Design review: a nanobody against a putative zinc-binding protein

The target is a putative zinc-binding protein from Bacteria, and the sequence shown may be one domain of it.

Target sequence: MNVHSKSLPLIYSCSGCSSAAQMANYIAIQLDRRGDAEMSCIAGVGGNVKSLVRIAISGRPIIAIDGCSLQCVRSCLAKHYVTPTKHILGFVE

Starting nanobody, the first incumbent: QVQLQESGGGLVQAGGSLRLSCAASGNSSYLLLLGWYRQAPGKEREFVAAITEPGMTEYADSVKGRFTISRDNAKNTVYLQMNSLKPEDTAVYYCASLLGDYWGQGTQVTVSS

The two are predicted to dock like this:
Amino acid sequence: MNVHSKSLPLIYSCSGCSSAAQMANYIAIQLDRRGDAEMSCIAGVGGNVKSLVRIAISGRPIIAIDGCSLQCVRSCLAKHYVTPTKHILGFVE
Amino acid sequence: QVQLQESGGGLVQAGGSLRLSCAASGNSSYLLLLGWYRQAPGKEREFVAAITEPGMTEYADSVKGRFTISRDNAKNTVYLQMNSLKPEDTAVYYCASLLGDYWGQGTQVTVSS
């Protein structure tokens, strides 16, 4: 993988059926496809999949988009002592 | 890299309506998600509404059913239609590009009882 790919921030979106979760996922996909971020799998982080956790703890800047009031993205990252560089809450304080 | 300019604030009686506008320009990726926040004196800034480029929307519970966010992509302008206004809606309203952390200067909305 080249240096440009590793310099991009990671992006994680919440998952679920709510309109807010679909909005978060749309944004993450668009930023990845435009080359502004690299979308990774929050379900893998939450499920302790080694390769996906390794990416999450790599020290890269992280954009986390939570559409769910429970802040599942933030919680999955916190499980591995990761604080997002930017956390977007679409609906709640 | 993003410019945001709000307009449309003012003084209105409870039960009335106002329409806020936000003219946006700059990097198109930062325009994917635009929103409105508000801050009353002595309180933290709180989320009001957000809209994506294709028109997906989300609202704070306190404004749901009363406020409507919309956008005109040809004009790069986002609107907040505020109906059934209450004194507790009194605040400075800010337009924001949440992905880039860009904020307008704010427009004052005052709702008298």

Structures and outcomes alike are computed here, not measured: they are likely, but unverified, predictions from a structural model.

Step 1. The substitution S28->K, in the binder's first binding loop (CDR1), left predicted affinity about level, so the incumbent stayed as it was. S28 had only a loose contact with the target's R34, and K28 had much the same. Lysine and arginine are both positively charged, so there was probably little to gain from placing one near the other, while the looseness of the contact may have kept any penalty small.

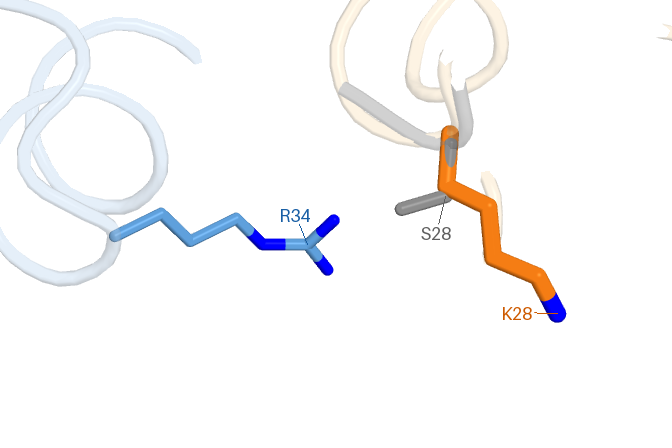
S28->K in close-up, with the old side chain in gray, the new one in orange and the target's R34 in blue. These views use one predicted model apiece and draw its polar contacts as dashes; the text goes by what most predictions agree on, which may be fewer bonds.

Step 2. At the same CDR1 position, S28->G gave a binder predicted to be about as good as the incumbent, which was kept. The glycine, which has no side chain, stayed near the target's R34 just as loosely as the serine had. The serine side chain was probably contributing little there.

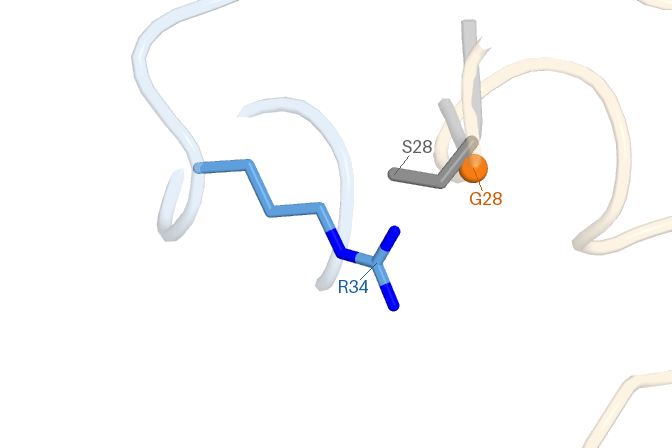
S28->G in close-up, with the target's R34.

Step 3. The substitution L98->R, in the third binding loop (CDR3), made no real difference to predicted affinity, and the incumbent was retained. L98 had been in slight contact with the target's K86 and I88. R98 touched those two and also L89 and E93, all lightly, while the binder's S28 gained a hydrogen bond to the target's R34. Arginine's charge is opposite to that of E93 but the same as that of K86, so the two effects may have roughly cancelled.

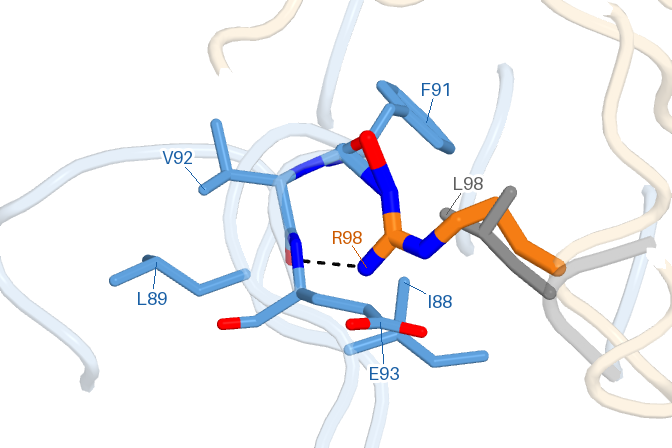
L98->R in close-up, with the target's I88, L89 and E93 among the residues drawn.

Step 4. D101->R, also in CDR3, reversed a charge, yet predicted affinity was about the same and the incumbent did not change. Both the aspartate and the arginine made only slight contact with the target's K86. Again S28 picked up a hydrogen bond to the target's R34, with no clear benefit. The contact with K86 was perhaps too slight for the sign of the charge to matter much.

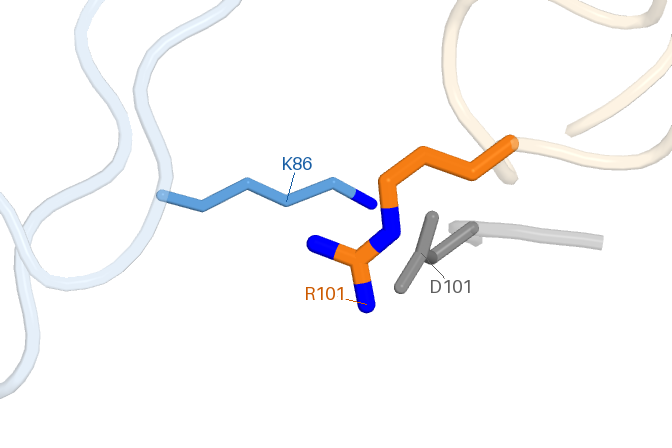
D101->R in close-up, with the target's K86.

Step 5. With L99->E, in CDR3, predicted affinity fell, and the incumbent was kept. L99 had packed against the target's I27 and L31, two greasy helix residues. E99 kept only light contact with I27, K86 and I88, and a new hydrogen bond from the backbone of S28 to the target's R34 did not make up the difference. A charged side chain is a poor match for a greasy surface, which probably outweighed any attraction to K86.

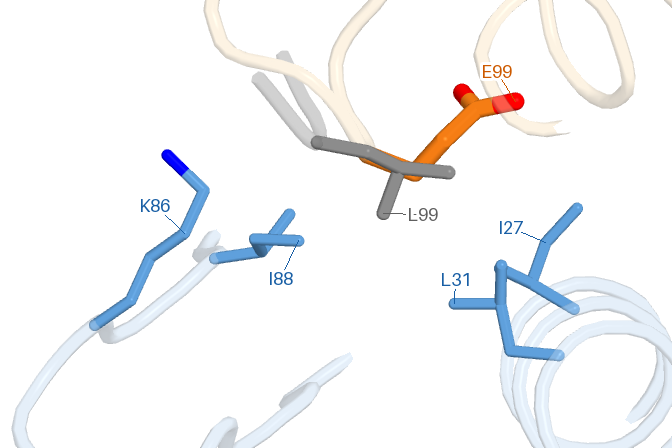
L99->E in close-up, with the target's I27, L31, K86 and I88.

Step 6. Two substitutions in the second binding loop (CDR2) were made together, T52->V/E58->N, and the pair was a better predicted binder; it became the new incumbent. V52 kept T52's packing on the target's M23 and Y26 and added I27. E58 had hydrogen-bonded to S19 and packed on A20, M23 and F91, whereas N58 hydrogen-bonded to the backbone of F91. The binder's framework residue Y37 gained packing on G90 and a hydrogen bond to its backbone, and L98 now packed on G90 too. The salt bridge between the binder's E53 and the target's R34 was lost in this model. Valine is greasier than threonine, which may have suited the helix, but the two changes were not separated, so neither can be given the credit.

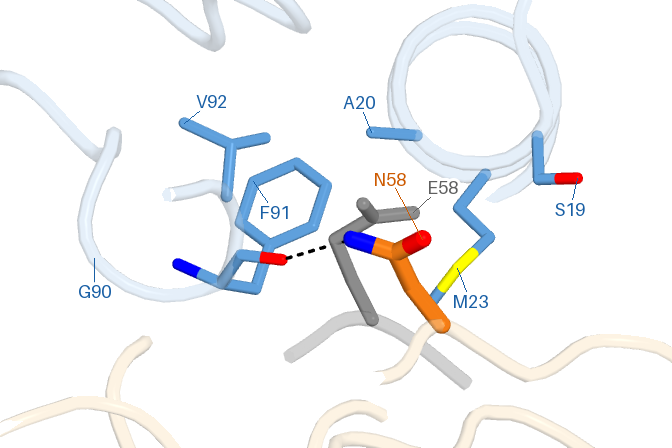
E58->N in close-up, with the target's S19, A20, M23, G90 and F91 among the residues drawn.

Step 7. S29->W, in CDR1, was a far poorer predicted binder than the incumbent, which stayed in place. S29 had a hydrogen bond to the target's D36. W29 kept that bond and added packing on L31 and R34, so at the position itself contact increased. Elsewhere the binder's L32 lost its packing on L31, L33 lost F91, and L98 moved from G90 to I27. The likeliest reading is that the bulky tryptophan displaced neighbors that had been well placed.

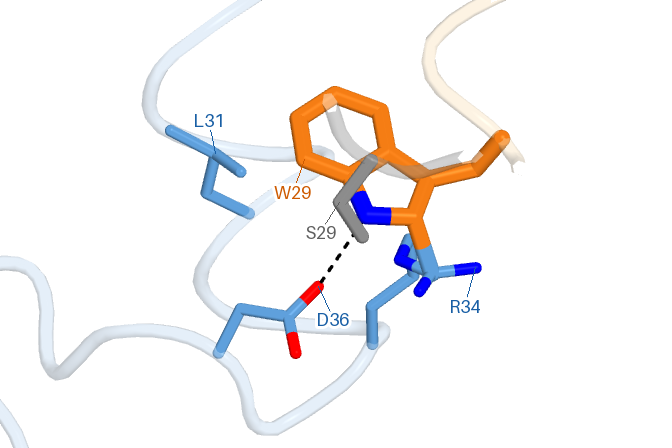
S29->W in close-up, with the target's L31, R34 and D36.

Step 8. L99->W, in CDR3, brought a large drop in predicted affinity, and the incumbent was not replaced. In the incumbent, L99 packed on the target's I27 and I88. W99 packed on L31, I63, K86 and I88 instead, and S28 gained a hydrogen bond to R34. Against that, Y37 lost its packing on G90 and N58 lost its hydrogen bond to the backbone of F91. Tryptophan is greasy like leucine but much larger, so size, not polarity, was probably the problem.

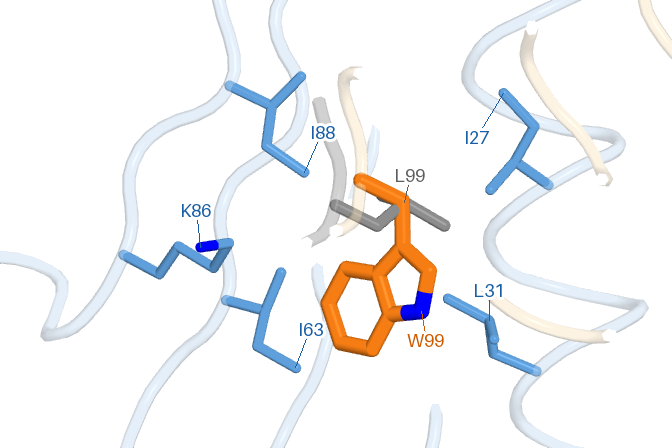
L99->W in close-up, with the target's I27, L31, I63, K86 and I88.

Step 9. V52->M, in CDR2, was predicted to bind far less well, and the incumbent was kept. V52 had packed on the target's M23, Y26 and I27. With M52 the model did not settle on a placement it could trust, so there are no new contacts to compare. Methionine is also greasy, but longer and more flexible, and may not have fitted the space valine filled.

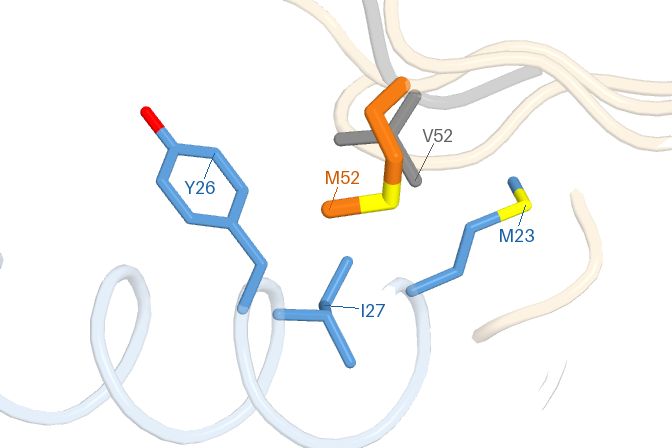
V52->M in close-up, with the target's M23, Y26 and I27.

Step 10. N58->I, in CDR2, was a much poorer predicted binder, so the incumbent remained. N58 had hydrogen-bonded to the backbone of the target's F91. I58 packed on Y26, I27 and Q30, but with the whole nanobody sitting differently on the target. Isoleucine's side chain cannot form hydrogen bonds, and losing that link may have helped to unsettle the original arrangement.

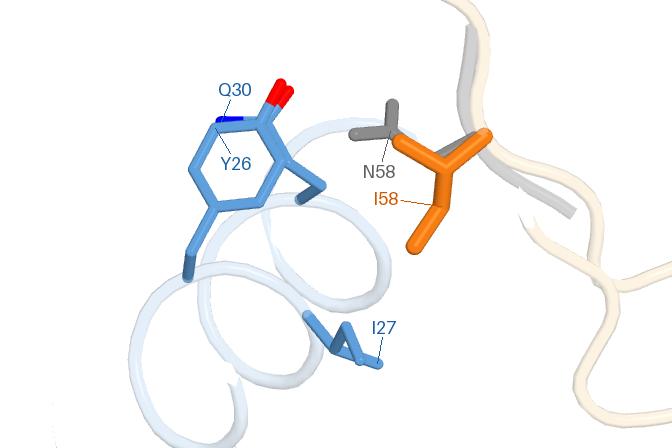
N58->I in close-up, with the old binder laid onto the new pose and the target's Y26, I27 and Q30 drawn.

Step 11. S29->K, in CDR1, came out about even with the incumbent in predicted affinity, and the incumbent was left unchanged. The hydrogen bond from S29 to the target's D36 gave way to packing of K29 against the same residue. Lysine and aspartate carry opposite charges, so attraction between them may have offset the lost bond.

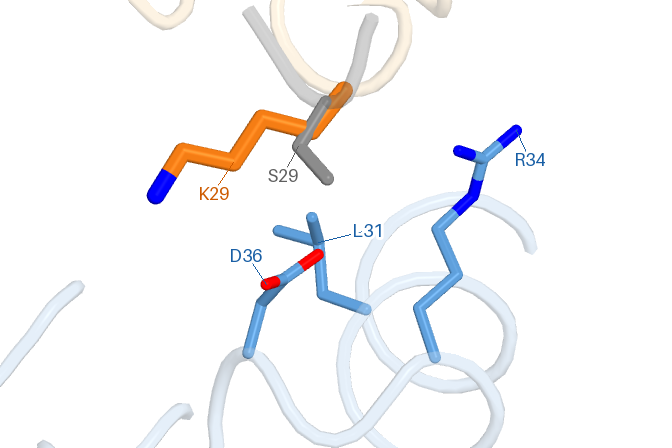
S29->K in close-up, with the target's L31, R34 and D36.

Step 12. N58->L, in CDR2, sharply lowered predicted affinity, and the incumbent stood. L58 packed on the target's A20 and F91, but the hydrogen bond from N58 to the backbone of F91 was gone, and the binder's L32 no longer packed on L31. Leucine offers greasy contact but no side-chain hydrogen bond, which seems to have been a bad exchange here.

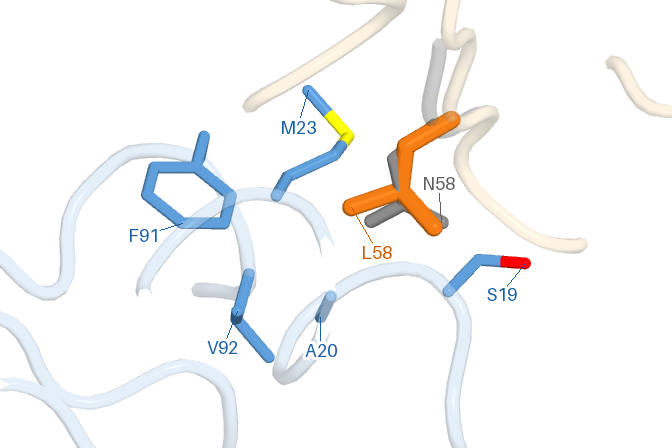
N58->L in close-up, with the target's S19, A20, M23, F91 and V92.

Step 13. Y30->L, in CDR1, raised predicted affinity, and the design carrying it became the new incumbent. Neither the tyrosine nor the leucine had a steady contact with the target, so the contacts do not explain the gain. An effect on the loop's own shape is possible, but nothing here shows it.

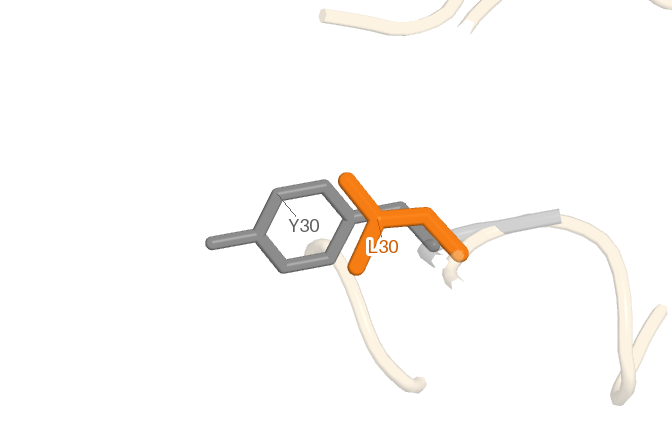
Y30->L in close-up, with no target residue near enough to be drawn.

Step 14. L32->I in CDR1 and L98->S in CDR3 were made together, and this L32->I/L98->S design was a poorer predicted binder; the incumbent was kept. I32 still packed on the target's L31 and R34 and added Y26 and I27. L98 had packed on G90 and F91, while S98 had only slight contact with K86. Y37 also lost its packing on G90, and a backbone hydrogen bond from the binder's D61 to E93 disappeared, though M56 gained packing on Q22. Small, polar serine cannot replace leucine's greasy contact, which may account for the fall, but the pair was not separated.

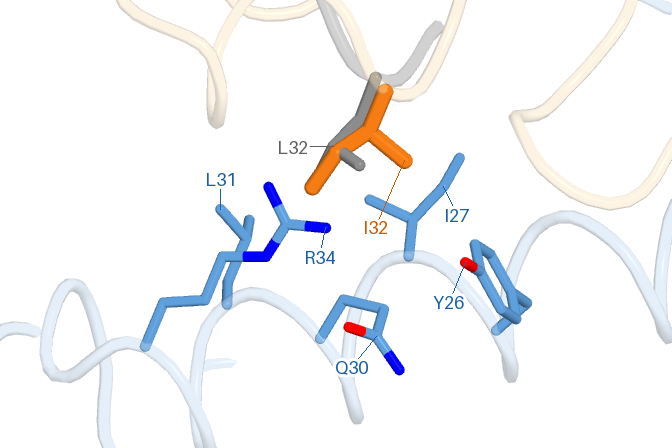
L32->I in close-up, with the target's Y26, I27, Q30, L31 and R34.

Step 15. I51->M, in CDR2, made for a far poorer predicted binder, and the incumbent was unchanged. I51 had only brushed the target's M23, and M51 had no steady contact at all. The larger shifts were around it: L32 lost L31, L33 lost F91, and A50 moved from F91 to M23, while N58 gained a hydrogen bond to S19 and L99 gained packing on L31. Because I51 itself touched so little, the harm was probably indirect, with the longer side chain disturbing the residues beside it.

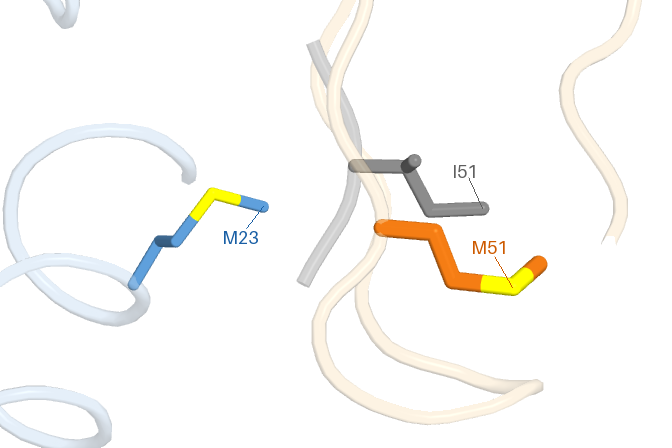
I51->M in close-up, with the target's M23.

Step 16. P54->G, in CDR2, was predicted to bind better, and it was carried forward as the new incumbent. P54 had no steady contact with the target in the previous incumbent, whereas the backbone of G54 formed a hydrogen bond to Y26. M56 also gained packing on Q22, and A50 lost its packing on F91. Glycine is far more flexible than proline, which may have let the loop settle closer to Y26.

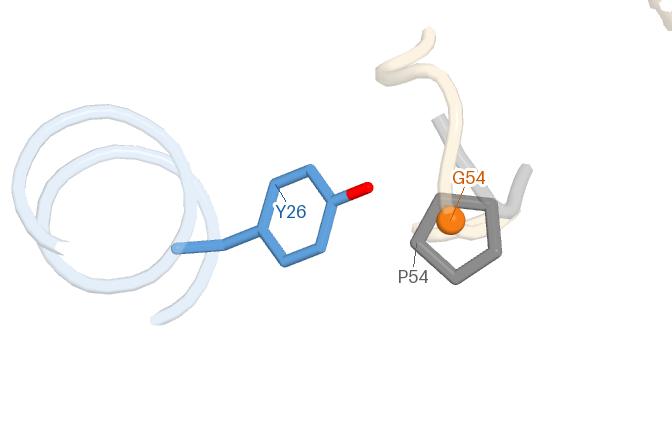
P54->G in close-up, with the target's Y26.

Step 17. L98->D, in CDR3, cut predicted affinity heavily, and the incumbent was retained. L98 had packed on the target's G90 and F91; D98 was left with slight contact to K86. Aspartate and lysine have opposite charges, but so loose a contact probably could not repay the loss of greasy packing.

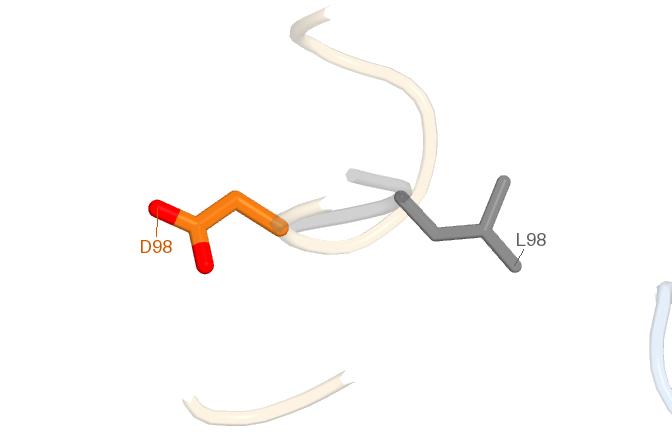
L98->D in close-up, with the old binder laid onto the new pose and no target residue near enough to be drawn.

Step 18. Two CDR1 substitutions were combined, S28->G/L33->W, and the result was a far poorer predicted binder, so the incumbent held. G28 stayed loosely near the target's R34, as S28 had. L33 had packed on I27 and F91; W33 packed on M23, I27, I65 and G90. Elsewhere, L32 lost Q30, Y37 lost its packing on G90, and N58 exchanged its hydrogen bond to the F91 backbone for packing on S19. S28->G alone had made little difference in the starting design, so the bulk of W33 is the likelier cause, though the pair was not separated in this incumbent.

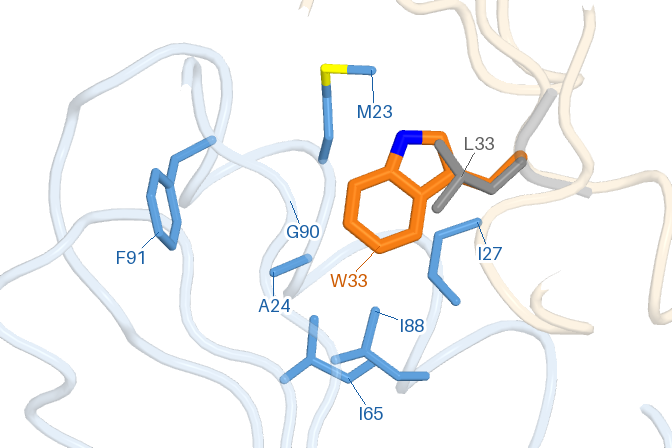
L33->W in close-up, with the target's M23, I27, I65, G90 and F91 among the residues drawn.

The overall best was the incumbent from step 16, which carries Y30->L, T52->V, P54->G and E58->N and was predicted to bind far better than the starting design.

Best design: QVQLQESGGGLVQAGGSLRLSCAASGNSSLLLLLGWYRQAPGKEREFVAAIVEGGMTNYADSVKGRFTISRDNAKNTVYLQMNSLKPEDTAVYYCASLLGDYWGQGTQVTVSS

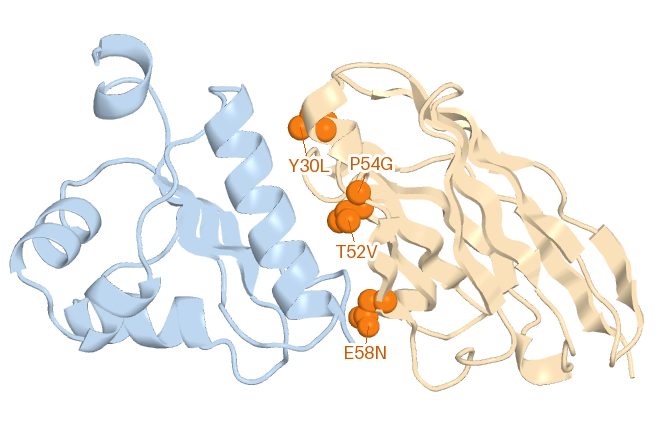
The whole complex, with the target in pale blue, the binder in pale orange and the side chains that differ from the start as orange spheres.

What this target wants from a binder, as far as the predictions go, is greasy side chains of the right size against its helix residues M23, Y26, I27 and L31 and its loop residues G90 and F91. They favor leucine at positions 33 and 99: tryptophan at 99 did badly, as did tryptophan at 33 in a pair, and glutamate at 99 was also poorer. Leucine is favored at 98 too once it packs on G90 and F91. Aspartate there was costly and serine did poorly in a pair, although arginine had been neutral in the starting design, where L98 made only slight contact. Leucine at 32 packs well, but isoleucine was tried only alongside another change, so that preference is open.

In CDR2, the predictions favor valine at 52 and asparagine at 58, with the caution that they arrived together. Methionine at 52 and greasy isoleucine or leucine at 58 were all much poorer, which suggests a compact side chain at the first position and a hydrogen-bonding one at the second. Isoleucine is worth keeping at 51 despite its faint contact, and glycine is preferred to proline at 54. Leucine at 30 is preferred to tyrosine for reasons the contacts do not show.

Near the target's D36, position 29 accepted serine or lysine but not tryptophan. Position 28 tolerated serine, lysine or glycine in the starting design, and position 101 took a reversed charge without much effect, so neither looks like a strong lever. Y37, F47, E53 and M56 also make contacts in the best design but were never varied, so their importance is untested. Above all, the predictions advise against extra bulk in a crowded spot, and against trading a greasy contact for a charge: several substitutions gained contacts where they were made and still lost predicted affinity as their neighbors shifted.